Design review: a nanobody against the DUF3782 domain-containing protein

A single glutamate on a target helix draws the attention of this nanobody: four of its side chains gather around that one acidic residue, while others reach across to a nearby loop carrying two neighbouring tyrosines and an arginine. The target is a DUF3782 domain-containing protein from the TACK group, and the sequence used here may be one domain of it.

Target sequence: MLEIYKHALEERGIEPGRVEKFVYIDDGRYYRPGARIEVDVYIHDGKTYLLEVKPRAELEDVEWFYEKAQIVEKILGRKADKLIIVAVNIDREELERAEKLGIDAIYGAVIE

Starting nanobody: EVQLVESGGGLVQAGGSLRLSCVASGITISGDIMAWYRQPPGNERDWVATISLFRTKYADSVKGRFTVSRDNAKNTLYLQMNSLEPEDTATYYCWDLNSAIWGQGTLVTVSS

Predicted complex (target, then binder):
Amino acid sequence: MLEIYKHALEERGIEPGRVEKFVYIDDGRYYRPGARIEVDVYIHDGKTYLLEVKPRAELEDVEWFYEKAQIVEKILGRKADKLIIVAVNIDREELERAEKLGIDAIYGAVIE
Amino acid sequence: EVQLVESGGGLVQAGGSLRLSCVASGITISGDIMAWYRQPPGNERDWVATISLFRTKYADSVKGRFTVSRDNAKNTLYLQMNSLEPEDTATYYCWDLNSAIWGQGTLVTVSS
Repeated sequence: MLEIYKHALEERGIEPGRVEKFVYIDDGRYYRPGARIEVDVYIHDGKTYLLEVKPRAELEDVEWFYEKAQIVEKILGRKADKLIIVAVNIDREELERAEKLGIDAIYGAVIE
Repeated sequence: EVQLVESGGGLVQAGGSLRLSCVASGITISGDIMAWYRQPPGNERDWVATISLFRTKYADSVKGRFTVSRDNAKNTLYLQMNSLEPEDTATYYCWDLNSAIWGQGTLVTVSS
């Protein structure tokens, strides 16, 4: 999935092959017992980027990503320099919400 | 100085209601992931509810009876507790993810 957008990721200083999956199952310490906290992480040259990769990105995906990012920053002890949603298709409403939250979006098409 | 101060606890009969407050100073809590926990006498601290920018989540034991909310203008987190049961007797604590600060707690005692 990320290789499709290699050029867009490289323009943002991200090498796709260095992006790694982060998964944490919360025991109630951060959000709620049983919550699955999953994002993609890029840490390189003092920069920390958090990514959400979805074939189709809907409004709940942006909102949950924003909340997960706060949790992941706490777990990692690092502030993210950028939050990025990567999608083939993204709903118009989700794109607008991402912009309002300061989340960068890489996508193929907007769904009305 | 960053502080969270809980209040509103007290003695109440079963079936009664209380509203707990958690006033924050030294930080702005708007949009933070925050939670209520409780510690029954002689027991471990248990998760009660979490509020974030977009969501609220509740422990099964309190769903439908408790409501977490936030007043950003007053920098205050609330827990509305209805239909209280003796098993709800505990010291209630508020917690903020970003600052990692606990309040000192407020005691709720529910009598039969």

Numbering runs sequentially along each chain, so it does not follow the usual antibody schemes. The glutamate is target Glu67. In the starting model, binder Ile33, Ser52, Phe54 and Arg55 all contact it, and Arg55 forms a salt bridge with it. The tyrosines are target Tyr30 and Tyr31, within the loop from Gly28 to Pro33. Binder Thr50 hydrogen-bonds to the backbone of Tyr31, Trp47 lies against Arg32 and Pro33, and Leu97 reaches Tyr30 and the helix residues Gln70, Ile71 and Lys74. Every structure here is a model, and whether each change helps or hurts binding is a computed call that no experiment has checked.

The first mutant changes CDR2, at the edge facing the tyrosine loop. p.Lys57Glu -> predicted affinity gain. In the starting design, Lys57 packs against target Tyr31 and Arg32, with its positive charge close to the arginine's. Glu57 keeps that packing, hydrogen-bonds to Tyr31 and forms a salt bridge with Arg32. The likely reason is charge: two positive groups no longer crowd each other. This mutant becomes the current lead.

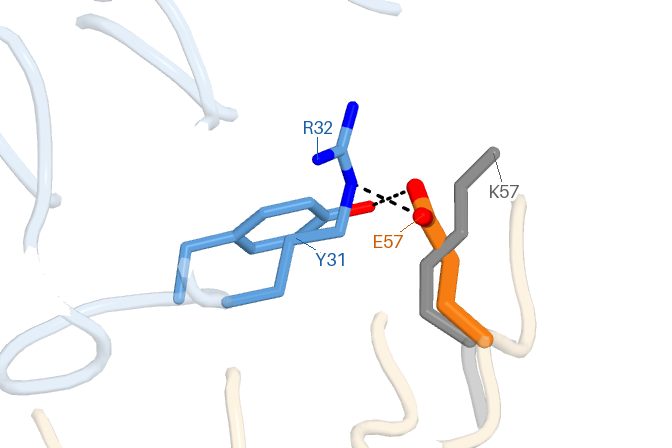
p.Lys57Glu beside target Tyr31 and Arg32, with the old side chain in gray, the new one in orange and the target's residues in blue. In every panel, a dashed line is a polar contact in that particular model; the text goes by what most predictions agree on, which may be fewer bonds.

The next mutant revisits the same position. The p.Glu57Arg variant's predicted affinity for the target decreases, by a large margin. Glu57 has been hydrogen-bonding to Tyr31 and pairing with Arg32. Arg57 still packs on both residues, but the hydrogen bond and salt bridge are gone and like charges face each other again. That repulsion probably accounts for much of the drop, since the packing survives. The current lead keeps Glu57.

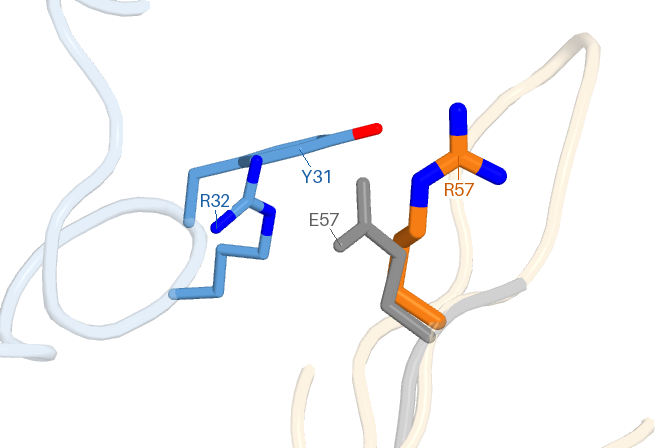
p.Glu57Arg beside target Tyr31 and Arg32.

Attention moves to Ser52, also in CDR2, which packs on target Glu67 and hydrogen-bonds to it. Tagged p.Ser52Thr; the binder now is predicted to bind the target about as before. Thr52 retains both contacts with Glu67 and adds packing on Tyr31, while a few contacts made by Ile33, Phe54 and Arg55 disappear. Threonine is only slightly larger and keeps the hydroxyl, which may be why little changes. The current lead stays with Ser52.

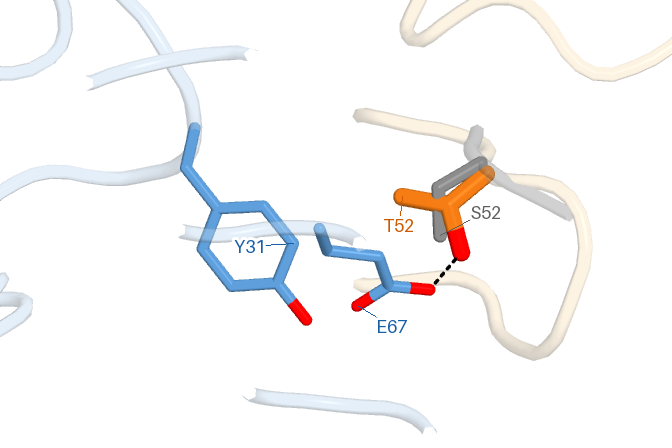
p.Ser52Thr beside target Tyr31 and Glu67.

Ser30 sits in CDR1 and has no steady contact with the target. The interaction between the target and the p.Ser30Ala variant is predicted to be essentially unaffected. Alanine removes the hydroxyl, but it too has no steady contact. With nothing at the interface to lose, parity is a reasonable result. The swap is not carried forward.

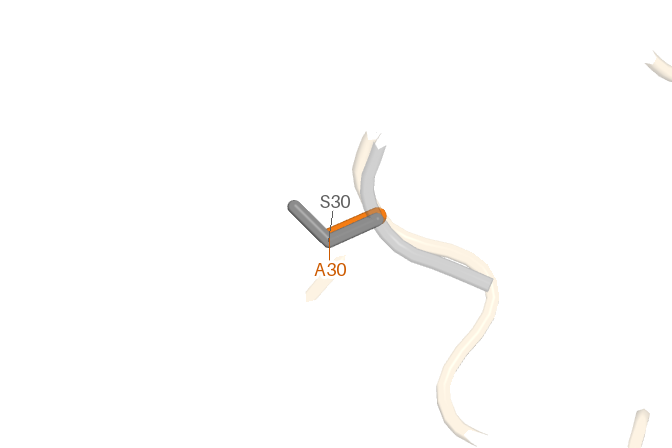
p.Ser30Ala, with no target residue close enough to be drawn.

In CDR3, Asn98 meets the helix end of the site, where its backbone hydrogen-bonds to target Lys74. p.Asn98Tyr likely makes the binder, relative to the current lead, a looser binder. Tyr98 is larger and aromatic, yet the listed contact is the same backbone hydrogen bond as before. The contacts therefore do not explain the predicted loss. The current lead keeps Asn98.

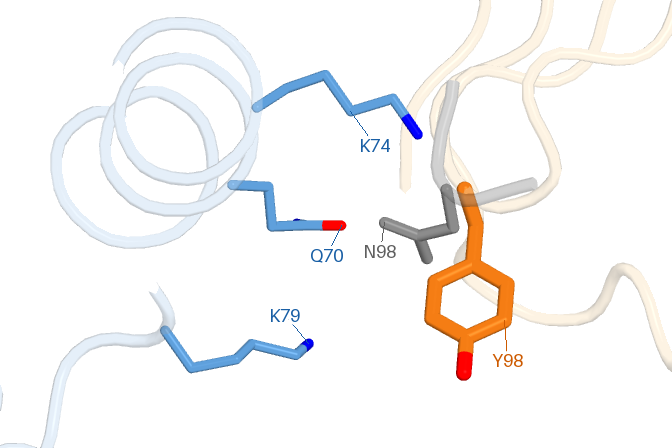
p.Asn98Tyr near target Gln70, Lys74 and Lys79.

Another mutant returns to Ser52, this time with a large aromatic side chain. p.Ser52Tyr -> predicted affinity loss, and a large one. Ser52 has its compact contact with Glu67; for Tyr52 the model gives no placement firm enough to read contacts from. Size is a plausible culprit, because tyrosine also carries a hydroxyl but is far bulkier than serine or threonine. The current lead is unchanged.

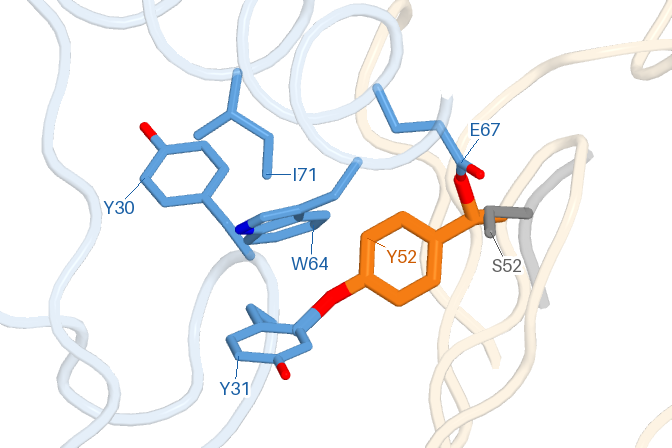
p.Ser52Tyr near target Tyr30, Tyr31, Trp64, Glu67 and Ile71.

Ala100 lies late in CDR3 and makes no steady contact with the target. The p.Ala100Asp variant's affinity for the target is predicted to increase. Asp100 comes only marginally within reach of Lys74, and elsewhere Glu57 loses its hydrogen bond to Tyr31. Opposite charges on the aspartate and the lysine may help, but so slight a contact supports that reading only weakly. This mutant becomes the current lead, now carrying Glu57 and Asp100.

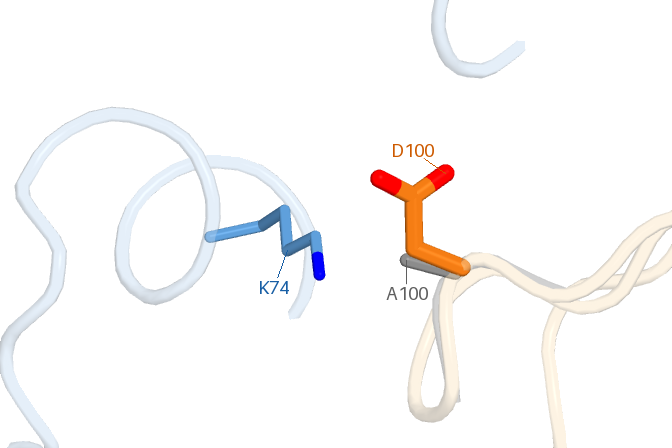
p.Ala100Asp near target Lys74.

A double mutant alters CDR1 and CDR2 together. Tagged p.Ile33Glu and p.Phe54Leu; the binder now is predicted to bind the target far less readily. In the current lead, Ile33 packs on Glu67, Gln70 and Ile71, while Phe54 packs on Glu63, Glu67, Arg97 and Leu101 and its backbone hydrogen-bonds to Glu67. Neither new side chain has a dependable modelled position. Placing a negative charge near Glu67 could contribute, but the two swaps cannot be separated. Ile33 and Phe54 stay.

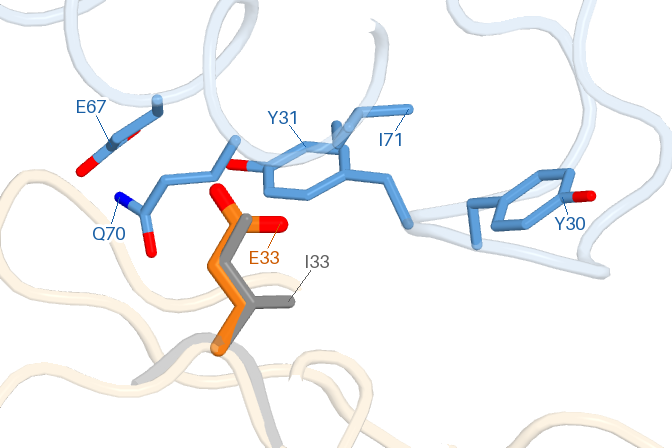
p.Ile33Glu from the double mutant, laid onto the earlier design's pose near target Tyr30, Tyr31, Glu67, Gln70 and Ile71.

Another pair joins CDR1 to CDR3: p.Ile33Asn and p.Leu97Ile. The interaction between the target and this variant is predicted to benefit. Ile33 gives up its packing on the helix, and Asn33 instead hydrogen-bonds to the backbone of Tyr30. Leu97 had packed on Gln70, Ile71 and Lys74; Ile97 packs on Tyr30 and Tyr31, and its backbone hydrogen-bonds to Arg29. Arg55 and Glu57 also gain hydrogen bonds to Tyr31, though Tyr37 and Trp47 each lose one to the loop's backbone. The gain may reflect this shift toward the tyrosine loop, but it belongs to the pair, not to either swap alone. Both become part of the current lead.

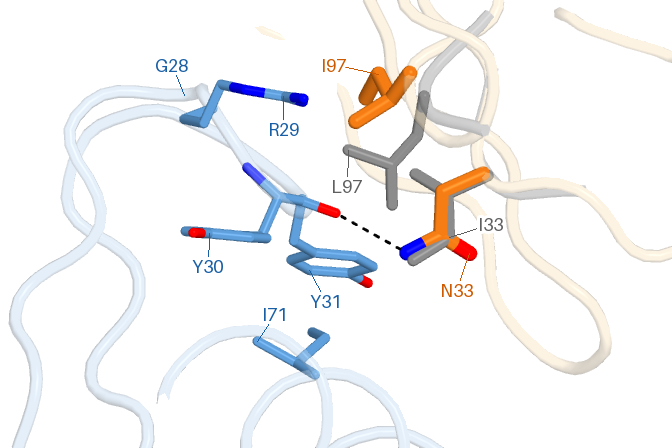
p.Ile33Asn and p.Leu97Ile near target Gly28, Arg29, Tyr30, Tyr31 and Ile71, with the old binder laid onto the new pose.

The next mutant places two swaps in CDR2, p.Thr50Asp and p.Leu53Phe. Together they likely make the binder, relative to the current lead, a much looser binder. Thr50 packs on Tyr31 and hydrogen-bonds to its backbone, whereas Leu53 only grazes Tyr66 and Glu67. The model offers no trustworthy position for either replacement, so the contacts cannot say how the loss arises or how to divide it. Thr50 and Leu53 remain.

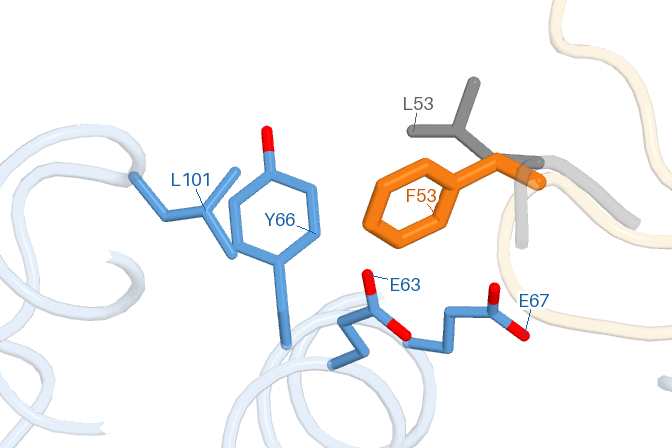
p.Leu53Phe from the double mutant, laid onto the earlier design's pose near target Glu63, Tyr66, Glu67 and Leu101.

One of those swaps is then made alone. p.Leu53Phe -> predicted affinity loss, plain but smaller than the pair's. Phe53 gains a backbone hydrogen bond to Glu67, yet its larger aromatic ring adds no listed packing. The new hydrogen bond does not account for a weaker prediction, so the cause stays open. The comparison suggests that p.Thr50Asp adds to the damage in the double mutant, although the two swaps might also interact. The current lead keeps Leu53.

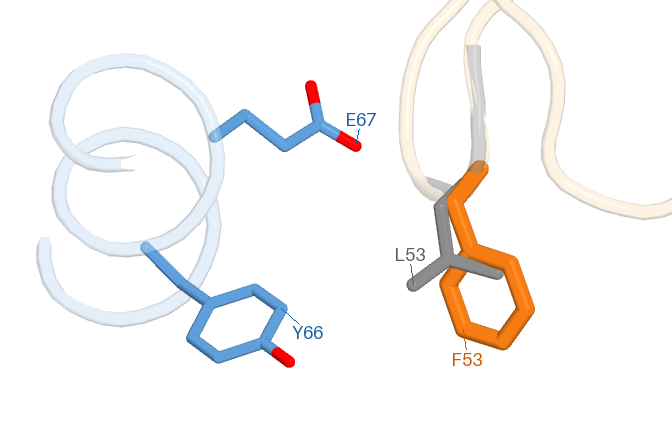
p.Leu53Phe beside target Tyr66 and Glu67.

Arg55, in CDR2, hydrogen-bonds to Tyr31 and packs on Trp64 and Glu67. The p.Arg55Trp variant's affinity for the target is predicted to decrease sharply. No reliable position emerges for Trp55, so its own contacts are unknown. What is certain is that the swap removes a positive charge from beside the acidic Glu67, and that is a likely part of the loss. Arg55 stays in the current lead.

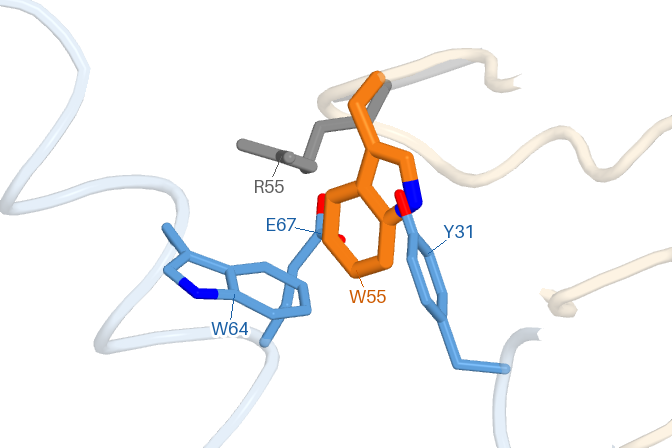
p.Arg55Trp laid onto the earlier design's pose near target Tyr31, Trp64 and Glu67.

A further double mutant combines CDR2 and CDR3. Tagged p.Ser52Gln and p.Asn98Phe; the binder now is predicted to bind the target far less readily. Ser52 packs on Tyr31 and hydrogen-bonds to Glu67; Gln52 packs on both and hydrogen-bonds to Tyr31 instead. Asn98 makes only a glancing contact with Lys74, whereas Phe98 packs on Gln70, Ile71 and Lys74. Elsewhere, Asn33 loses its hydrogen bond to the backbone of Tyr30, Arg55 loses its own to Tyr31, and Trp95 no longer packs on Gly28. Those losses may outweigh the added local packing, but neither swap can be blamed separately. Neither is kept.

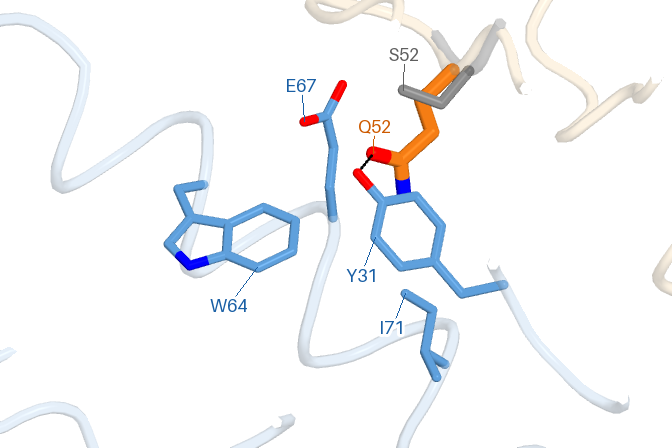
p.Ser52Gln from the double mutant near target Tyr31, Trp64, Glu67 and Ile71.

The next pair is p.Arg55Trp with p.Asn98Pro. The interaction between the target and this variant is predicted to suffer badly. As before, Arg55 gives up its place beside Tyr31, Trp64 and Glu67, and Asn98 its light touch on Lys74. Neither Trp55 nor Pro98 is placed with confidence. Since p.Arg55Trp alone already brings a large predicted loss, this result says little about the proline. The current lead stands.

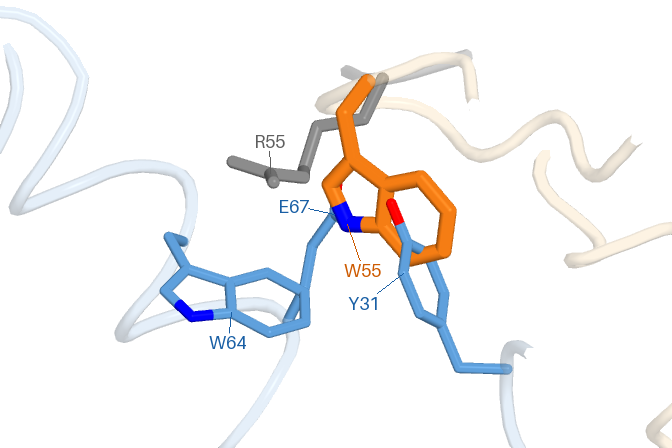
p.Arg55Trp from the double mutant, laid onto the earlier design's pose near target Tyr31, Trp64 and Glu67.

Ser52 changes once more, to an aromatic residue without a hydroxyl. p.Ser52Phe likely makes the binder, relative to the current lead, a much looser binder. Phe52 packs widely, on Tyr31, Trp64, Glu67 and Ile71, but the serine's hydrogen bond to Glu67 is gone. So are Asn33's hydrogen bond to the Tyr30 backbone and Arg55's to Tyr31. The likely lesson is that bulk here costs more in neighbouring contacts than its own packing returns. Ser52 remains.

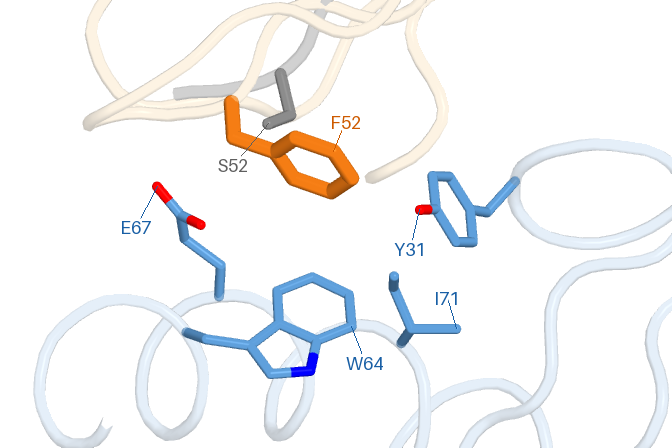
p.Ser52Phe beside target Tyr31, Trp64, Glu67 and Ile71.

Finally, position 57 loses its charge altogether. p.Glu57Ala -> predicted affinity parity, near enough. Glu57 hydrogen-bonds to Tyr31 and forms a salt bridge with Arg32; Ala57 keeps only packing on Tyr31. Losing those polar contacts at so little predicted cost suggests that avoiding a positive charge beside Arg32 matters more than supplying a negative one. The current lead keeps Glu57.

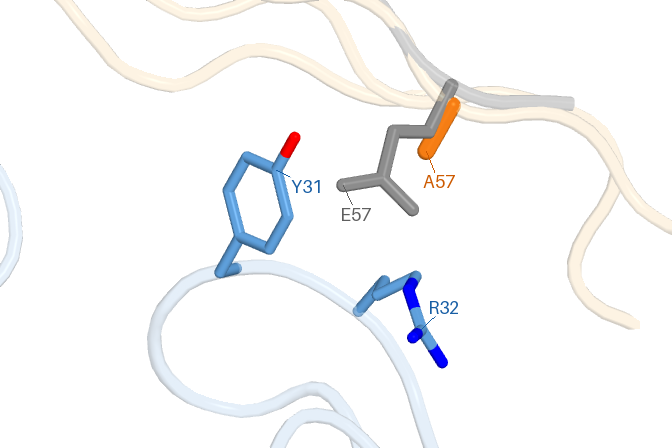
p.Glu57Ala beside target Tyr31 and Arg32.

The overall best is therefore the lead carrying p.Lys57Glu, p.Ala100Asp, p.Ile33Asn and p.Leu97Ile, with a predicted affinity far above that of the starting nanobody.

Final nanobody: EVQLVESGGGLVQAGGSLRLSCVASGITISGDNMAWYRQPPGNERDWVATISLFRTEYADSVKGRFTVSRDNAKNTLYLQMNSLEPEDTATYYCWDINSDIWGQGTLVTVSS

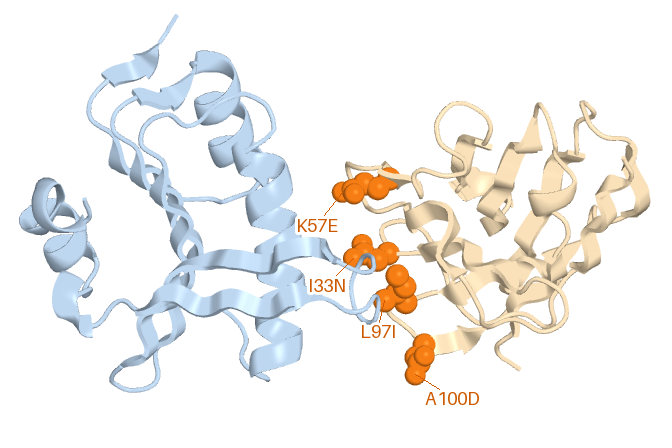
The whole final complex, target in pale blue and binder in pale orange, with the side chains that differ from the start as orange spheres.

For the next binder to this site, the predictions favor serving both the Glu67 helix and the tyrosine loop. Position 52 wants a small hydroxyl side chain: serine and threonine rank alike, while tyrosine and phenylalanine fall far behind, and glutamine does so in a pair. Position 55 favors arginine near Glu67 and Tyr31, and tryptophan is to be avoided there. Position 57 should not be positive beside Arg32; glutamate and alanine look equally serviceable.

Asparagine at 33 and isoleucine at 97 are favored as a pair that engages the loop, with their separate shares unknown. Glutamate at 33 and leucine at 54 are poor together, which leaves Phe54 the safer choice for its packing around Glu63, Glu67 and Leu101. Thr50 is worth keeping for its hydrogen bond to the Tyr31 backbone, though the case against aspartate rests on a double mutant. Leucine is preferred to phenylalanine at 53, and asparagine to tyrosine at 98, for reasons the contacts leave unclear. Aspartate at 100 is favored near Lys74, with the mechanism still tentative. Above all, added bulk or extra contacts at one position are no promise of a better prediction if neighbouring residues lose their hold.